# Side chains at the interface of a minibinder and a restriction endonuclease

The target is a bacterial restriction endonuclease.

Target sequence: MSKTLITDEDIESIFRHLSGYKGYPSGYKPKSISQQTKILRQLFPDIDFANKNIANQQLPKNAEGWFAIPRWQTIDETYGGAIQKVLDLIKQTQSGKFHNYLKGQLDLEHLRQNAKTAKMFQRLEVQQKDHDILVVAAQFGLRHRGRSVRQARKVMNSKEFGLGAFAVGIMILTHPERLQHFDDLWIDCAGDEFAPHANGDFSAVPCFQFCCDRIEFSARWIDDDMDVYGSVSAFLPR

Starting minibinder: MTAREKELYKTVNDLMPYVKTQLIHGRNTGEQRRRYLRAQKVLYVAKLLYMKGLMSDDTFEEVLNEVIENIKAI

All complexes here are computer models, and the binding outcomes are predictions drawn from them, not measurements.

## Helix 2 at the target's Leu18

The first candidate changes the binder's Leu48 to Ala, and predicted affinity falls sharply. Leucine rests against the target's Leu18, whereas alanine only grazes the target's Phe182. The salt bridge from binder Lys52 to target Asp183 also disappears. A methyl group is probably too small to fill this hydrophobic space, and the starting design remains the baseline.

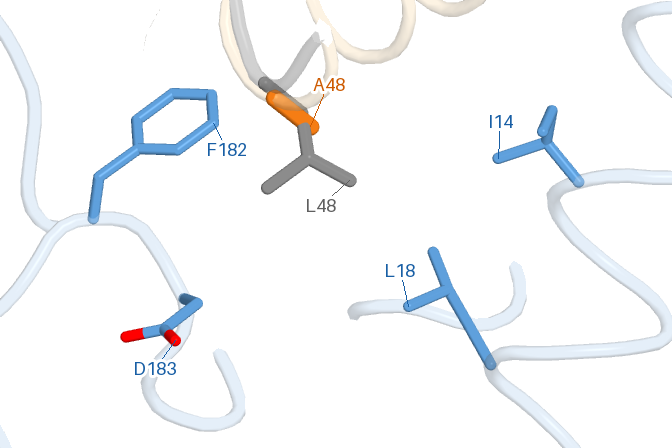
Leu48 to Ala, with the old side chain gray, the new one orange, and target Ile14, Leu18, Phe182 and Asp183 blue. In every panel, a dashed line is a polar contact in that particular model; the description keeps to bonds found in a majority of the models.

## Helix 1 at the target's Gln105 and Pro196

Pairing His25 to Tyr with Val42 to Ile is computed to be strongly unfavorable. Tyrosine keeps histidine's hydrogen bond to target Gln105 but loses the one to the backbone of target Pro196. Isoleucine, like valine, lies against target Ile6, although binder Arg38 no longer bonds to that residue's backbone. Either swap could contribute.

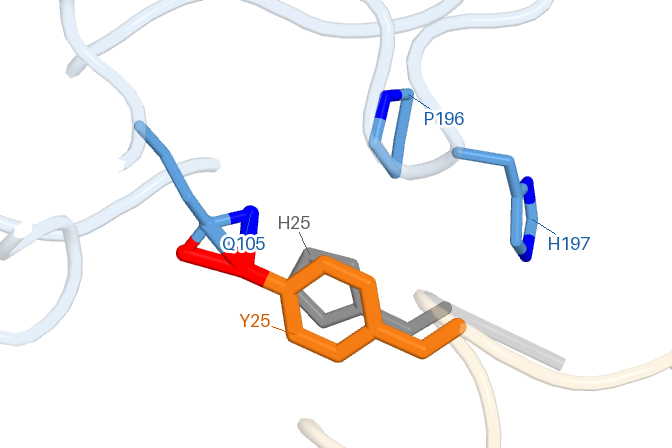
His25 to Tyr beside target Gln105, Pro196 and His197.

With Met16 to Phe and His25 to Tyr together, predicted affinity is much lower. Binder position 16 makes no lasting target contact in either form. Tyr25 stays with target His197 but gives up Gln105 and Pro196, which may loosen this end of the helix.

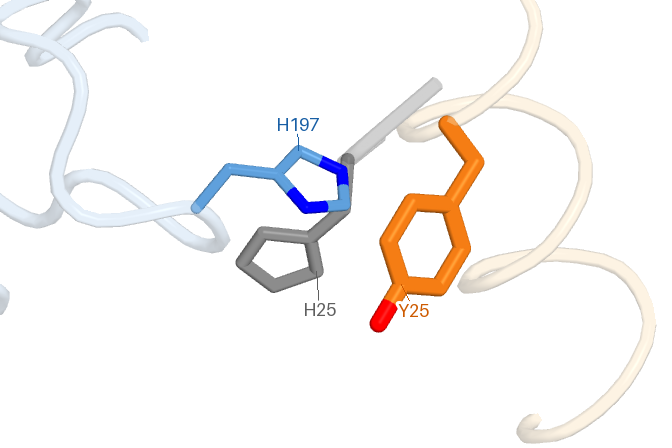
His25 to Tyr near target His197, with the old binder laid onto the new pose.

His25 to Tyr alone underperforms in silico, though less severely than either pair. The ring leans on target Gln105 and loses both the packing and the hydrogen bond with target Pro196. Tyrosine thus has a cost of its own, to which the earlier companion swaps apparently add. The baseline keeps His25.

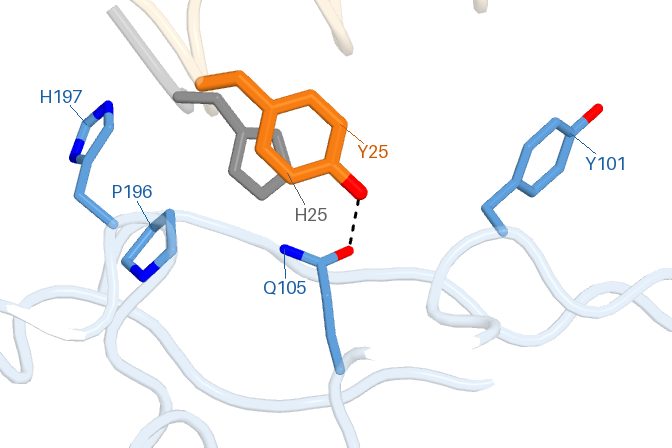
His25 to Tyr among target Tyr101, Gln105, Pro196 and His197.

## Around the target's Trp221 and N-terminal segment

Changing Leu37 to Phe lowers predicted affinity greatly. Leucine only brushes the target's Asp224, Asp225 and Met226. The phenylalanine candidate cannot be placed reliably on the target, so contacts cannot explain the loss.

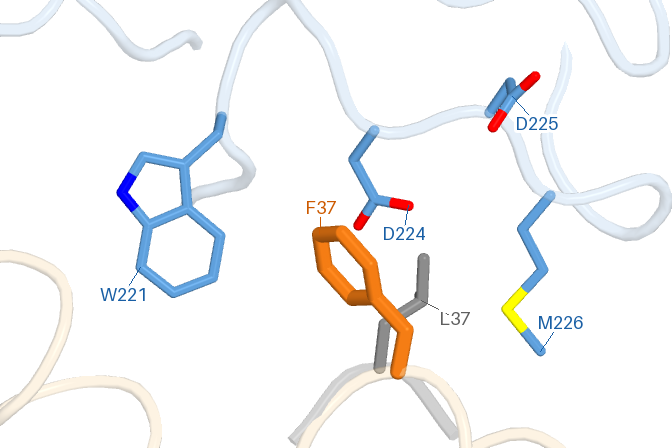
Leu37 to Phe near target Trp221, Asp224, Asp225 and Met226.

The next candidate combines Arg33 to His with Glu66 to Ala and underperforms badly in silico. In the baseline, Arg33 lies against target Trp221, and Glu66 hydrogen-bonds to the backbone of target Leu5. Shorter side chains might forfeit both interactions, but the new complex is too uncertain to tell.

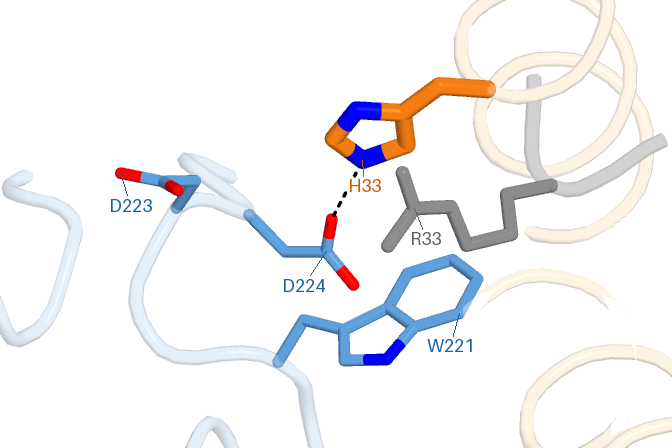
Arg33 to His near target Trp221, Asp223 and Asp224.

Glu62 to Arg, on helix 3, is computed to be highly unfavorable. Arginine packs against target Leu5, which glutamate hardly reaches, but elsewhere binder His25 loses its hold on target Pro196. The charge reversal may shift how the whole binder sits.

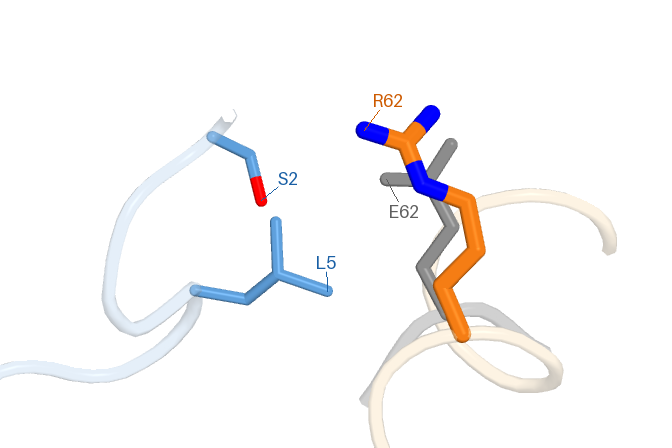
Glu62 to Arg beside target Ser2 and Leu5.

Predicted affinity falls steeply when Leu37 to His accompanies the loop swap Met55 to Trp. Both positions previously made only glancing contact. His37 now bonds to the backbone of target Asp225 and touches Met226, while Trp55 meets target Ile6. However, binder Val42 loses Ile6 and binder His25 loses Pro196, and these losses may outweigh the gains. The baseline is still the starting design.

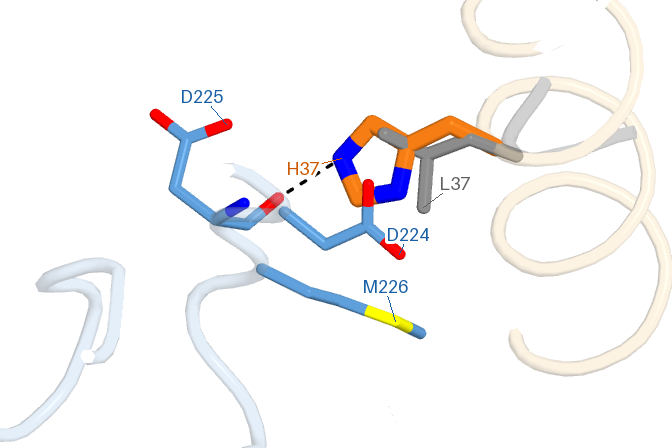
Leu37 to His beside target Asp224, Asp225 and Met226.

## Helices 1 and 2 along the target's loops

For His25 to Tyr with Arg38 to Lys, predicted affinity is lower. Tyr25 packs against target Gln105, Pro196 and His197, yet again lacks the backbone bond to Pro196. Lysine preserves arginine's salt bridge to target Asp8 and touches Ile11, but drops the bond to the target's Ile6 backbone. Conserving a charge need not conserve hydrogen bonding.

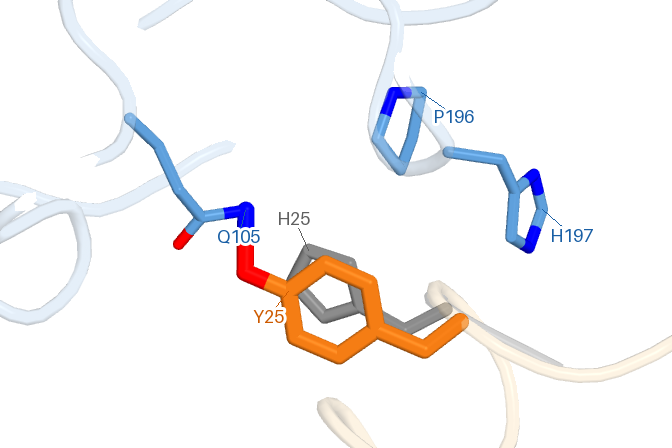
His25 to Tyr with target Gln105, Pro196 and His197.

Met51 to Tyr, on helix 2, underperforms by a wide margin in silico. Both side chains rest on target Phe182, but binder Tyr44 trades target Met226 for Leu18, and binder His25 parts from target Pro196. A rigid ring may fit here less easily than flexible methionine.

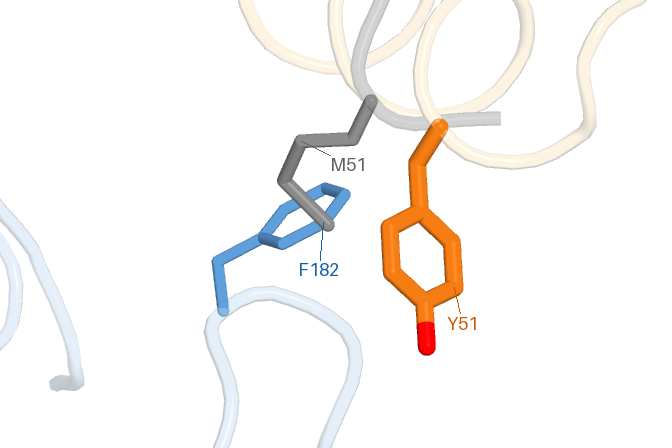
Met51 to Tyr beside target Phe182.

With His25 to Phe, predicted affinity rises sharply. Histidine's hydrogen bonds to target Gln105 and Pro196 give way to packing against the target's Leu102, Gln105, Phe194 and Pro196, while the binder backbone still bonds to target His197. This largely nonpolar patch seems to suit a plain aromatic ring. Tyrosine differs only by a hydroxyl, which may be costly to bury or may steer the ring elsewhere. This candidate becomes the baseline.

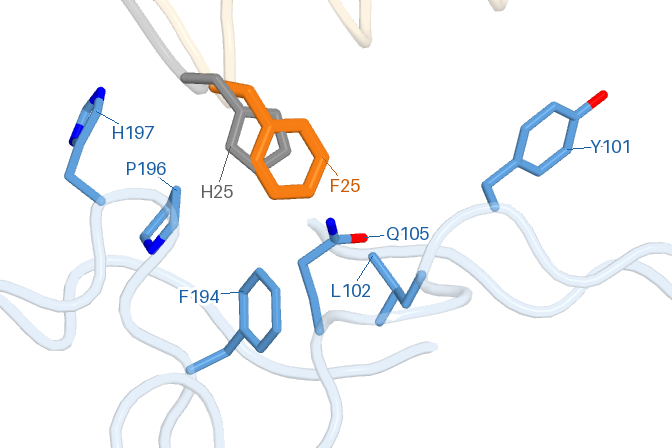
His25 to Phe among target Tyr101, Leu102, Gln105, Phe194, Pro196 and His197.

Against that baseline, Phe25 to Tyr with Gln40 to Glu is computed to be very unfavorable. Tyrosine gains a hydrogen bond to target Gln105 but loses Leu102. Glu40 retains glutamine's contacts with target Met226 and Tyr229, while bringing a negative charge toward an aspartate-rich loop. The hydroxyl and the charge are both plausible causes.

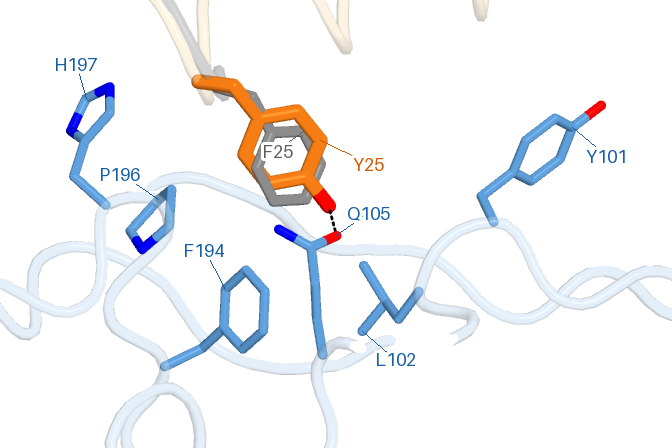
Phe25 to Tyr among target Tyr101, Leu102, Gln105, Phe194, Pro196 and His197.

Met16 to Phe by itself gives a much lower predicted affinity. Neither side chain engages the target steadily, so the effect is probably indirect: binder Phe25 loses target Phe194 and Pro196, and binder Ile24 stops packing against target Trp221.

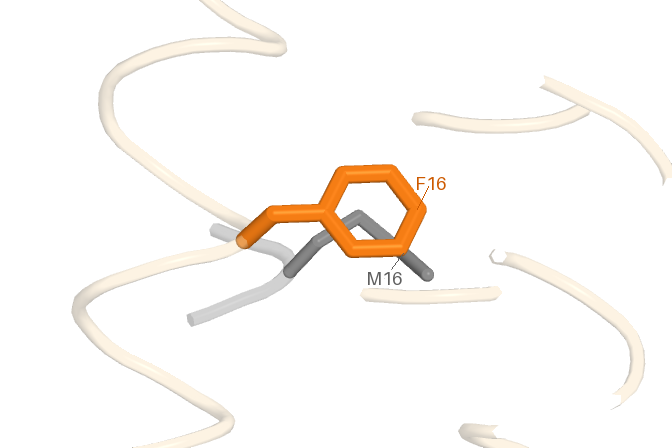
Met16 to Phe, with no target residue close enough to be drawn.

Combining Phe25 to Tyr with Arg33 to His underperforms severely in silico. The swaps alter the ring beside target Leu102 and remove the arginine lying on target Trp221, but no dependable complex emerges to show what follows. Both candidates carrying His33 share this problem, which casts suspicion on that swap without isolating it. The baseline keeps Phe25 and Arg33.

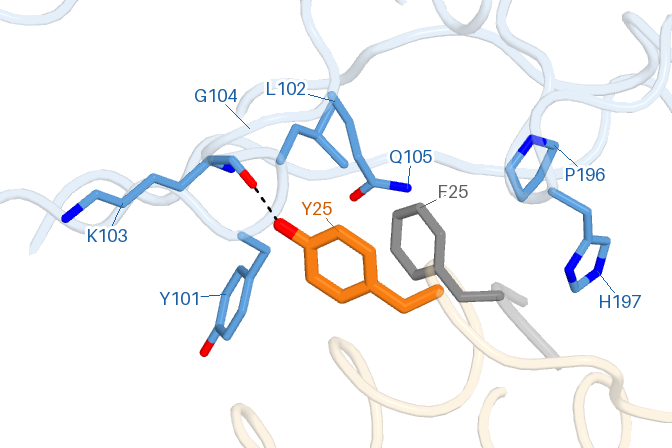
Phe25 to Tyr near target Tyr101 through Gln105, Pro196 and His197.

## The flanks at the target's N-terminus and Tyr101

Glu66 to Asn leaves predicted affinity about the same. Glutamate touches target Thr4 and bonds to the Leu5 backbone, whereas asparagine bonds to the backbone of target Lys3. One interaction seems to stand in for the other, and the swap is not kept.

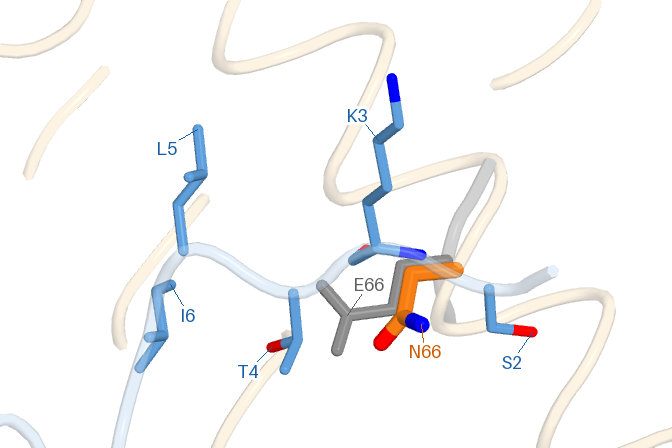
Glu66 to Asn beside target Ser2 through Ile6.

A candidate with Pro17 to Glu and Arg35 to Ile outperforms the baseline in silico. Glutamate packs against target Tyr101 as proline did, and binder position 35 has no persistent target contact before or after. Elsewhere, binder Met16 now reaches target Phe182 and Cys211, and binder Lys20 reaches Tyr101. The binder's Leu23 and Ile24 stop packing against target Trp221, and its Phe25 leaves target Phe194.

Proline lacks a backbone amide hydrogen and strains helices, so replacing it may let helix 1 settle differently. Neither swap is tested alone, however, and both carry forward into the new baseline.

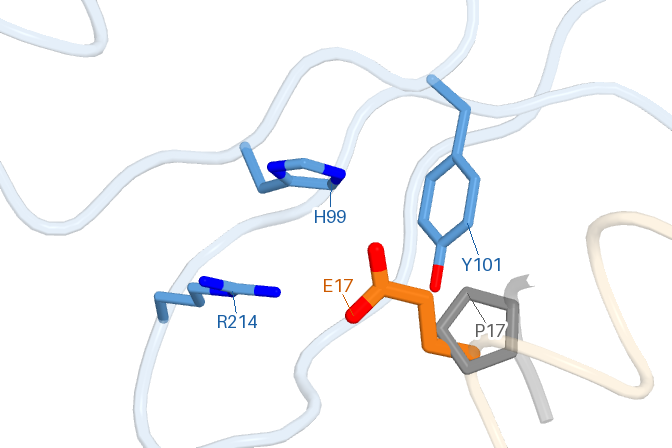
Pro17 to Glu near target His99, Tyr101 and Arg214.

Glu62 to Trp is computed to be roughly neutral. Glutamate only skims target Lys3 and Leu5, while tryptophan packs against Leu5. The added contact brings no clear predicted benefit, so Glu62 stays.

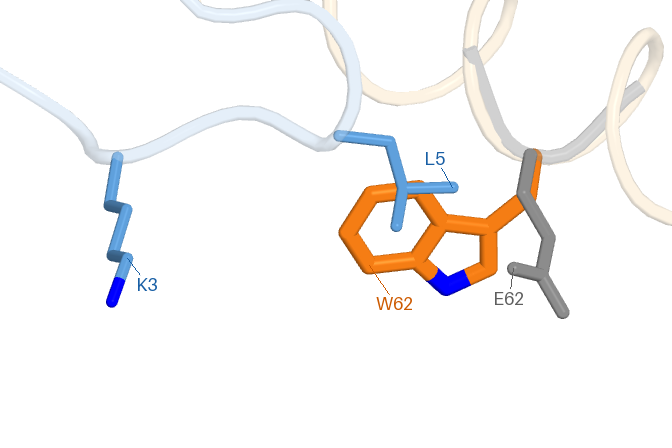
Glu62 to Trp beside target Lys3 and Leu5.

Glu62 to Tyr with Glu66 to Asp performs about level with the baseline in silico. Tyrosine gains packing against target Leu5. The shorter aspartate loses glutamate's bonds to the backbones of target Thr4 and Leu5 and only grazes Thr4. The effects may cancel, or both may be small, and neither swap is retained.

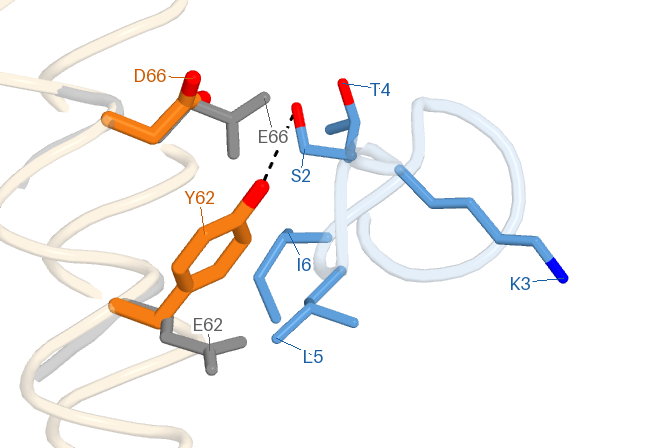
Glu62 to Tyr and Glu66 to Asp beside target Ser2 through Ile6.

## The whole interface

The best design carries Pro17 to Glu, His25 to Phe and Arg35 to Ile. Its predicted affinity is much higher than that of the starting design, and its interface is modelled with confidence.

Final minibinder: MTAREKELYKTVNDLMEYVKTQLIFGRNTGEQRRIYLRAQKVLYVAKLLYMKGLMSDDTFEEVLNEVIENIKAI

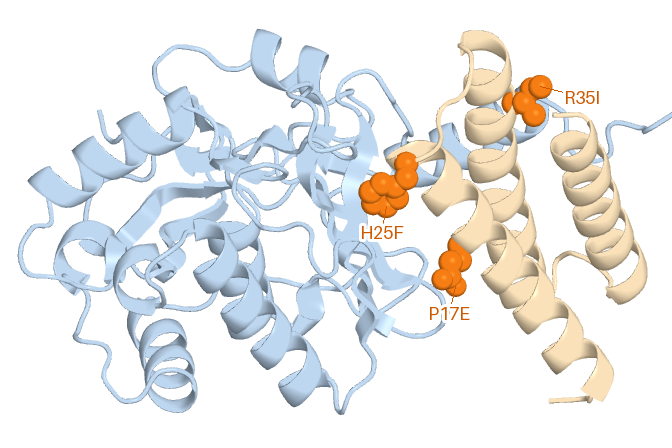
The final complex, with the target pale blue, the binder pale orange, and side chains that differ from the start as orange spheres.

On helix 2, the predictions favor a broad hydrophobic face. The binder's Val42, Tyr44, Val45, Leu48 and Met51, with Lys41, cover the target's Ile6, Ile11, Ile14, Phe15, Leu18, Phe182 and Met226. Salt bridges flank this face, from binder Arg38 to target Asp8 and from binder Lys52 to target Asp183.

On helix 1, they favor a nonpolar aromatic ring at position 25, against target Gln105 and Pro196, and flexible methionine at 16. Glutamate at 17 is favored together with isoleucine at 35 on helix 2. Helix 3 is more tolerant, accepting tryptophan at 62 or asparagine at 66 without clear gain.

The predictions argue against shrinking binder Leu48 to alanine, and against tyrosine at 25 or 51, phenylalanine at 16 or 37, and arginine at 62. They favor preserving the fit across the whole interface over adding a contact at one spot.